How does an antibody grip a surface that offers so few large side chains to hold? Our site, on a bacterial HMA domain-containing protein, was a stretch of helix and loop where glycines, alanines and valines lay beside charged residues. A binder had to cover the greasy parts while satisfying the polar groups it took away from water.

The target sequence was: MQHTIINIKGMTCGGCTSSVTRVLSAISGVSEVNVSLEHANAEVTFDPDKTTLEAMHKVIDGAGFEVG

We started from this antibody Fv: VH: QVQLQESGPGLVKPSETLSLTCSVSGASINDDISIWIRQPAGKGLEWIGRFLPWLPTSYNPSLRSRVTMSVDTSKNQFSLKLTSVTAADTAVYYCARARFTSSGLAGIAYWGQGTLVTVSS VL: DIQMTQSPATLSASVGDRVSITCRASQSVSSRLAWYQQKPGKAPKLLIYKASTLESGVPSRFSGSGSGSEFTLTISSLQPDDFAIYYCQQYSSVLYTFGQGTKVEIK

Backbone model:
Amino acid sequence: MQHTIINIKGMTCGGCTSSVTRVLSAISGVSEVNVSLEHANAEVTFDPDKTTLEAMHKVIDGAGFEVG
Amino acid sequence: QVQLQESGPGLVKPSETLSLTCSVSGASINDDISIWIRQPAGKGLEWIGRFLPWLPTSYNPSLRSRVTMSVDTSKNQFSLKLTSVTAADTAVYYCARARFTSSGLAGIAYWGQGTLVTVSS
Amino acid sequence: DIQMTQSPATLSASVGDRVSITCRASQSVSSRLAWYQQKPGKAPKLLIYKASTLESGVPSRFSGSGSGSEFTLTISSLQPDDFAIYYCQQYSSVLYTFGQGTKVEIK
């Protein structure tokens, strides 16, 4: 299991954090997701044999938020 | 060199199901967002739906009860089914793909040539 | 969902003119706004994405500006090849929407 922090722009409310949590948690190989509106990030624990940072970034961007 | 090709029947009877397939070459179907769009003659563009792995598939609310998208990864194809069609569903149907760049999601960079589907008795 | 309204519906201009097309969103789309050009019988072509980023191969006379809920496509010196219909499109939400289109006539 690996741990990463993904910076996310465009989260403005609790609904945004729930959406990011949902789409990241749906990725096979993601075991923990903690989204912070205050810190504008998501802390993700994942299996690097099952998923990648690129897949997580695409899901965040596709959901309407910006990584960075 | 990404290329998209729509295929399927050009004539569909009212109340039946419209089925289209988009063949993708030059890229993996799972790398970018797969999209169906339609355009009635002389009218604007209407988004139908989009697909990306792990992102919930979403559909135009006006069509949601009648539309399904599906993906065949082994053939690098994605498909559209629209049920219970009427004359109002007559349009040019485009398959398309929105590209991801290093700075995130871009617009719809790749389009098929479009295929006319006529709903007629 | 997010409604996109373009103005004008039709724009008549001469070759060499500077023309602008406005797109308004019913709620903020941040910078997740694209512009397309469509010629008769052809698929749309991407011109601009992220409100102001020019797609590769698109002439530099095209530019985009704006953020939030108001956006502008500008053609700095209209050419005969620019006769077309132009569409804006938001991709801020999971439900994509297009503007109704603006026809640019060169005369």

Every structure and binding outcome I describe was computed, and none was measured. Numbering runs sequentially along each chain, with no antibody scheme. I will always call binder residues heavy or light, so any other numbered residue is the target's.

We began with heavy p.Trp54Gly/light p.Arg32Met. The tryptophan lay against Ala26, Ile27, Ser28 and Val59. The arginine formed a salt bridge with Asp61, hydrogen-bonded to the backbones of Asp61 and Phe65, and touched Gly64. With these swaps, the binder was predicted to bind less readily than the start, which remained the running best. No reliable docked arrangement emerged. Losing either the ring or the charged hydrogen-bond donor could have been responsible.

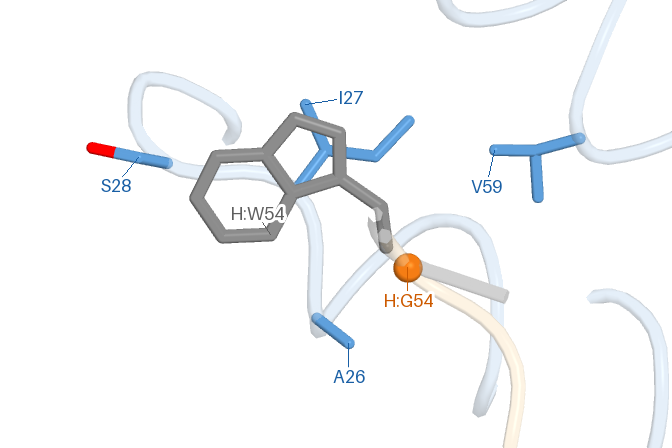
Heavy p.Trp54Gly beside Ala26, Ile27, Ser28 and Val59, with the old side chain gray, the new one orange and target residues blue. These views use one predicted model apiece and draw its polar contacts as dashes; the text counts only contacts that most of the models share.

Next came heavy p.Leu105His, in CDR-H3, where the leucine's backbone hydrogen-bonded to Asp61. For this variant, predicted binding persisted about unchanged, and we kept leucine. The bond survived, as a main-chain bond can when the side chain changes, and heavy Phe100 gained contact with Asp61.

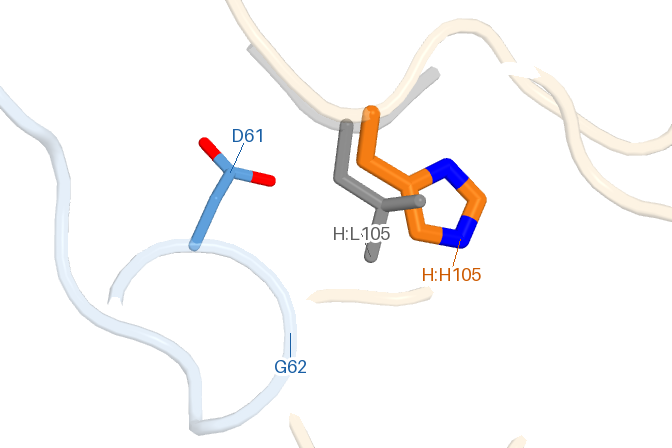
Heavy p.Leu105His near Asp61 and Gly62.

Heavy p.Phe100Trp enlarged a ring that rested on Lys58. In terms of predicted binding, this was a long step backward from the running best. The binder could no longer be placed with confidence, perhaps because the larger indole did not fit against the helix.

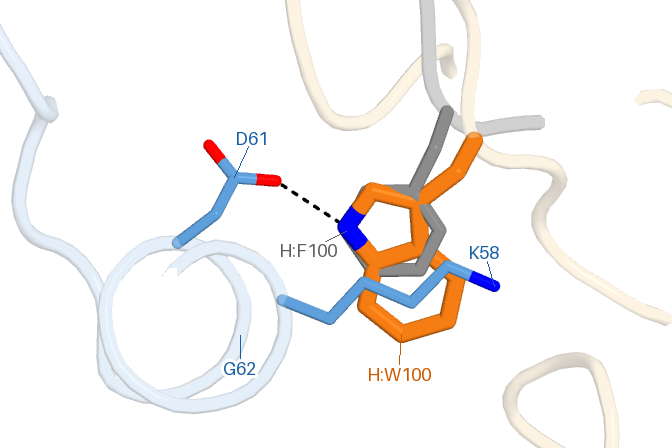
Heavy p.Phe100Trp near Lys58, Asp61 and Gly62.

Heavy p.Leu55Phe/p.Phe100Trp paired that swap with one at a CDR-H2 leucine covering Val23, Gly62 and Ala63. Here the swaps sharply lowered predicted binding, again leaving the placement uncertain. The tryptophan alone had done as much, so we learned little about the new phenylalanine.

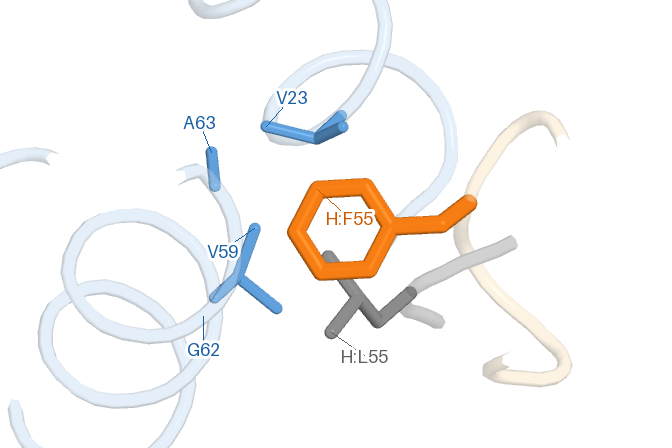
Heavy p.Leu55Phe near Val23, Val59, Gly62 and Ala63.

Light p.Ser92Ala removed a hydroxyl from a CDR-L3 residue that only grazed Gly64. The variant showed essentially unchanged binding in the prediction and was set aside. Alanine grazed the same glycine, so the hydroxyl apparently contributed little.

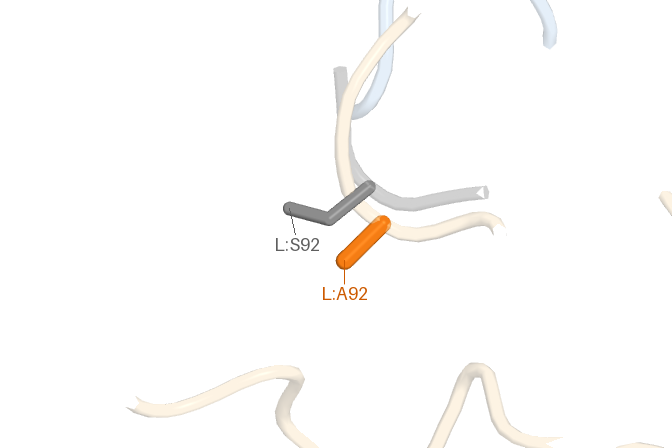
Light p.Ser92Ala, with no target residue close enough to draw.

Heavy p.Pro53Lys replaced a CDR-H2 proline in marginal contact with Val59. Following this swap, the complex showed improved predicted binding, and the candidate became the running best. Lysine made the same faint contact, so the contacts did not explain the gain. Removing proline's ring may have freed the loop to settle differently.

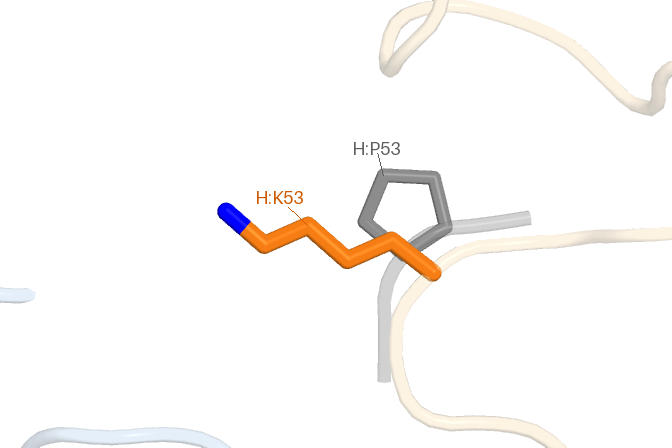
Heavy p.Pro53Lys, with no target residue close enough to draw.

On that background, heavy p.Leu55Ala shortened the leucine, which now covered Val23, Val59, Gly62 and Ala63. So changed, the binder was expected to bind less readily. Alanine only brushed Val59, and neighboring heavy Trp54 left Ala26, Ser28 and Val59 for the target's Ala55. New contacts from heavy Leu52 to Val59 and heavy Leu105 to Asp61 did not compensate. A methyl group was probably too small to cover this nonpolar patch.

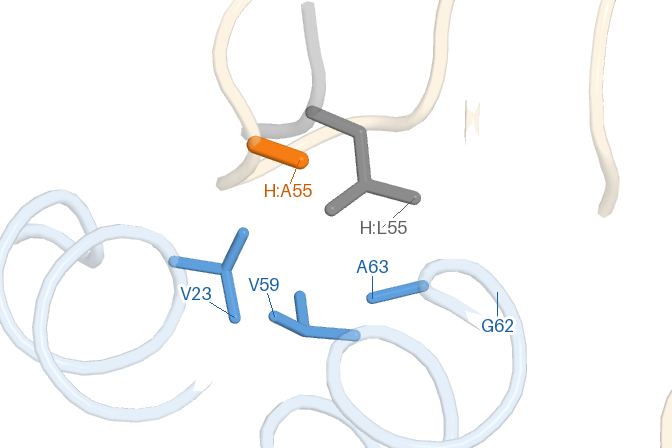
Heavy p.Leu55Ala near Val23, Val59, Gly62 and Ala63.

Then we had heavy p.Asp31His/light p.Arg32Lys. The aspartate, in CDR-H1, hydrogen-bonded through its backbone to Lys58, while the arginine held Asp61 and the Phe65 backbone. For this variant, modelled binding deteriorated. Histidine kept the bond to Lys58, but the new lysine bonded to the Gly64 and Phe65 backbones and let go of Asp61. An amine may not bridge as many partners as arginine's broad guanidinium, though the histidine could also have cost something.

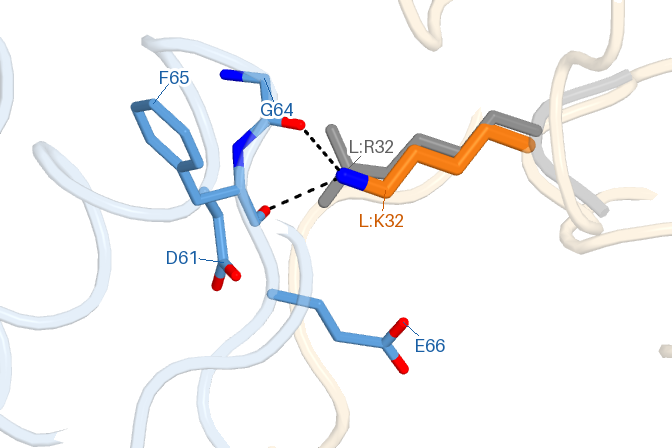
Light p.Arg32Lys near Asp61, Gly64, Phe65 and Glu66.

Heavy p.Asp31Tyr changed that same partner of Lys58 on its own. In terms of predicted binding, it fell far behind the running best, and no trustworthy complex emerged. Although the bond had come from the backbone, the side chain evidently mattered. Tyrosine may have been too bulky, and like histidine it gave up a negative charge near the target's lysine.

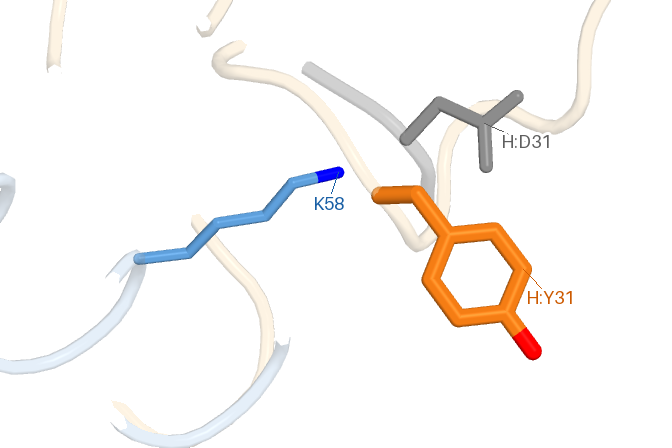
Heavy p.Asp31Tyr beside Lys58.

Light p.Val94Leu lengthened a CDR-L3 side chain resting on Ala63. Here the swap kept predicted binding about steady, and valine stayed. Leucine only skimmed Gly62 and Ala63, while heavy Arg50 lost its bond to the Gly62 backbone and heavy Trp54 lost Val59. The contacts did not explain why this cost so little.

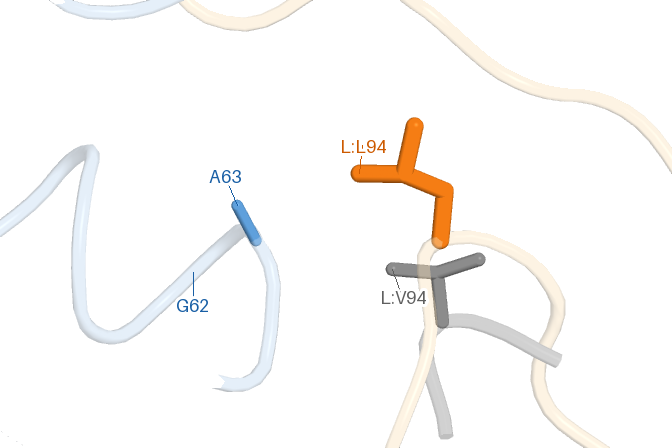
Light p.Val94Leu near Gly62 and Ala63.

Heavy p.Leu55Ile moved the branch point of the side chain over Val23, Val59, Gly62 and Ala63. The variant showed about the same predicted binding, so we retained leucine. Isoleucine reached the same residues, suggesting that nonpolar bulk mattered more here than exact shape.

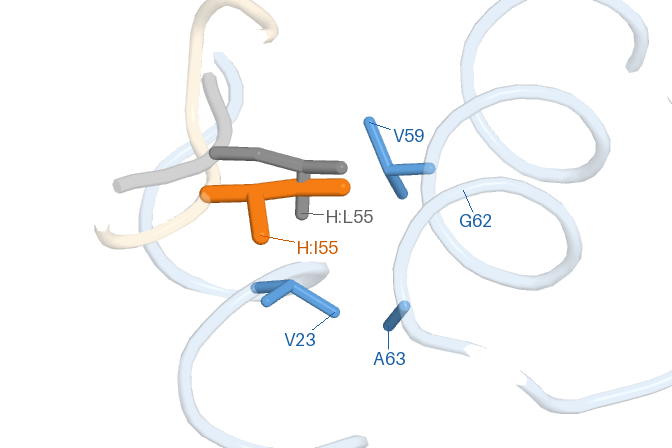
Heavy p.Leu55Ile near Val23, Val59, Gly62 and Ala63.

Light p.Ser30Arg changed a CDR-L1 serine with no persistent target contact. Following this swap, the complex showed improved predicted binding, giving us a new running best. Arginine hydrogen-bonded to the backbone of Gly64. Glycine leaves its main chain exposed, and a long donor could presumably reach it where serine fell short.

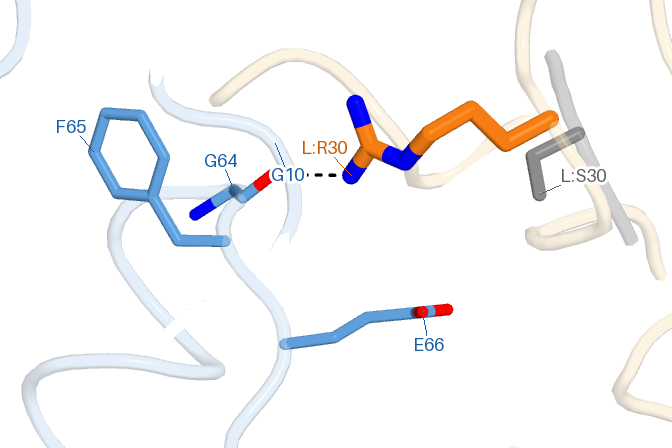
Light p.Ser30Arg near Gly10, Gly64, Phe65 and Glu66.

Heavy p.Ile33Leu/light p.Arg30Asn altered an isoleucine at the fringe of Gly62 and the arginine now bonded to Gly64. Carrying these swaps, the binder was predicted to bind less readily. Neither new residue kept a steady contact, although light Lys50 gained a salt bridge with Glu66. Asparagine, like serine, was probably too short, but we could not separate its effect from the leucine's.

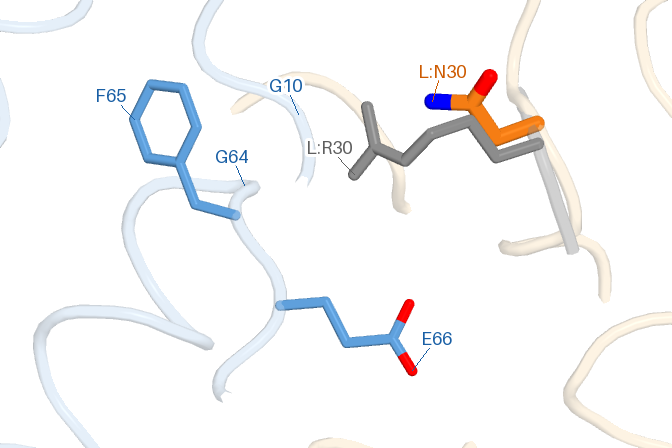
Light p.Arg30Asn near Gly10, Gly64, Phe65 and Glu66.

In heavy p.Trp54Asn/p.Leu105Lys, the outgoing tryptophan lay on Ile27, Ser28 and Val59, and the leucine on Asp61. For this variant, computed binding deteriorated severely. Asparagine retained only Ile27, while lysine touched Asp61 and bonded to its backbone. Light Arg30 traded Gly64 for a salt bridge with Glu66, and light Arg32 no longer lay as closely against Asp61. I suspected the lost aromatic surface, but neither swap was tested alone.

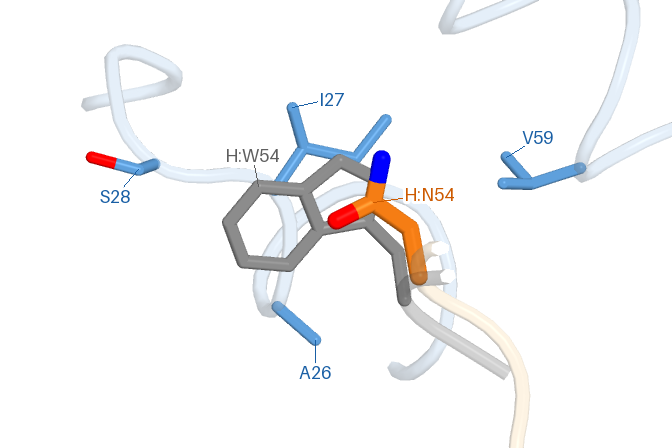
Heavy p.Trp54Asn near Ala26, Ile27, Ser28 and Val59.

Heavy p.Leu55Ala came up again, now with light Arg30 present and the leucine covering Val23, Val59 and Gly62. In terms of predicted binding, it was a step backward from the running best. Alanine again scarcely reached Val59. Heavy Trp54 slid from Ser28 toward the target's Ala55, and packing against Asp61 loosened. Heavy Leu52 moved onto Val59 and heavy Pro56 onto Ala26, but apparently they could not replace the missing bulk.

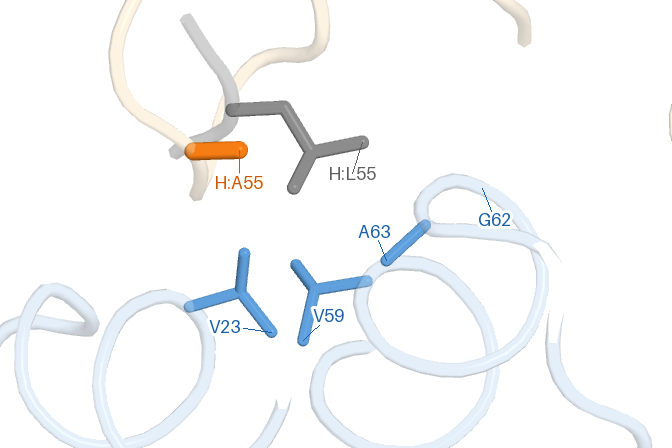
Heavy p.Leu55Ala near Val23, Val59, Gly62 and Ala63.

Light p.Arg32Pro replaced the CDR-L1 arginine that bridged Asp61 and the Phe65 backbone while lying against Gly64. Here the swap greatly lowered predicted binding. Proline made no lasting contact, heavy Leu105 came off Asp61, and a salt bridge from light Lys50 to Glu66 brought no rescue. This single swap supported a central role for the arginine, although proline may also have distorted the loop.

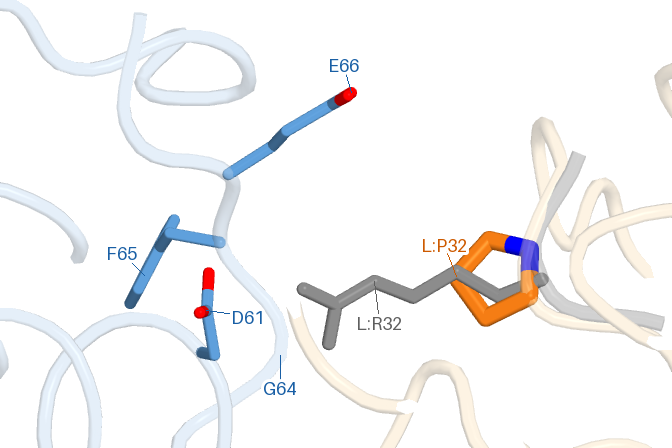
Light p.Arg32Pro near Asp61, Gly64, Phe65 and Glu66.

Heavy p.Leu105Phe/p.Ala106Gly changed the leucine lying on Asp61 and an adjacent alanine with no steady contact. The variant showed better predicted binding and became the running best. Phenylalanine spread across Lys58, Asp61 and Gly62, with a bond from its backbone to Asp61. Heavy Phe100 gained His57, while light Arg32 gave up some packing against Asp61. A flat ring plausibly suited the helix where glycine left it open, and histidine's smaller, more polar ring had brought no gain. Still, heavy Gly106 might have helped the loop bend without touching the target, so the credit belonged to the pair.

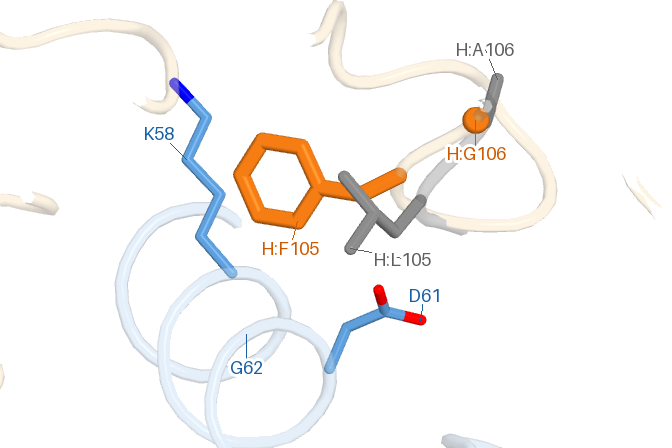
Heavy p.Leu105Phe/p.Ala106Gly near Lys58, Asp61 and Gly62.

Light p.Val94Ser put a hydroxyl where valine rested on Ala63. Following this swap, the complex showed impaired predicted binding. Serine just brushed Gly62. Light Arg32 gained Gly64, but heavy Leu55 lost Ala63, heavy Phe100 lost His57 and heavy Phe105 lost Lys58. Since leucine had been tolerated despite its looser contact, I inferred that this position preferred a nonpolar side chain.

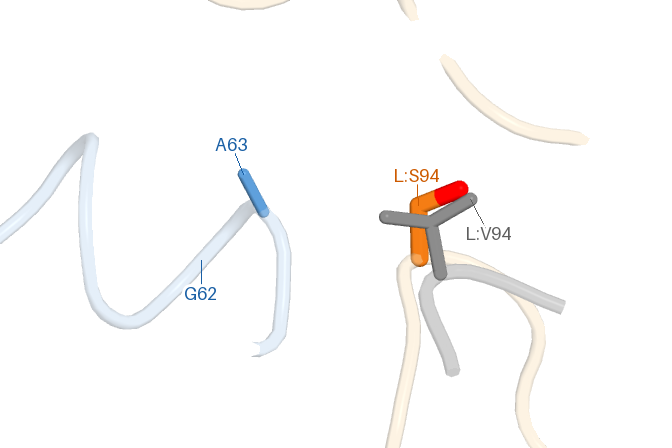
Light p.Val94Ser near Gly62 and Ala63.

The best design overall therefore carried heavy p.Pro53Lys/p.Leu105Phe/p.Ala106Gly and light p.Ser30Arg. It was predicted to bind far better than the start, with a confidently modelled interface.

Its sequence was: VH: QVQLQESGPGLVKPSETLSLTCSVSGASINDDISIWIRQPAGKGLEWIGRFLKWLPTSYNPSLRSRVTMSVDTSKNQFSLKLTSVTAADTAVYYCARARFTSSGFGGIAYWGQGTLVTVSS VL: DIQMTQSPATLSASVGDRVSITCRASQSVRSRLAWYQQKPGKAPKLLIYKASTLESGVPSRFSGSGSGSEFTLTISSLQPDDFAIYYCQQYSSVLYTFGQGTKVEIK

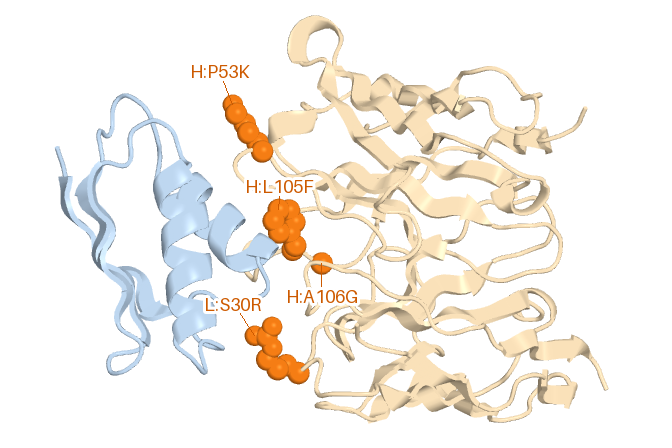
The whole final complex, with the target pale blue, the binder pale orange and side chains that differ from the start as orange spheres.

So what did this target want? Over the largely nonpolar patch, the predictions favored an aliphatic side chain of leucine or isoleucine size at heavy 55, and valine or leucine at light 94, near Ala63. Heavy Trp54 covered Ala26, Ile27, Ser28 and Val59, though it was only ever replaced alongside another swap.

Along the helix from Glu54 to Gly62, they favored phenylalanines at heavy 100 and 105, the latter accompanied by heavy Gly106. Heavy Asp31 beside Lys58 was best left alone, and heavy Arg50, never swapped, bonded to the Gly62 backbone. Lysine was preferred to proline at heavy 53, for reasons the contacts did not reveal.

At the end of the helix and the loop beyond it, the predictions favored long, positively charged donors: light Arg32 for Asp61 and the Phe65 backbone, and light Arg30 for the Gly64 backbone. They argued against shortening either arginine, against alanine at heavy 55 or serine at light 94, and against adding bulk with tryptophan at heavy 100 or tyrosine at heavy 31.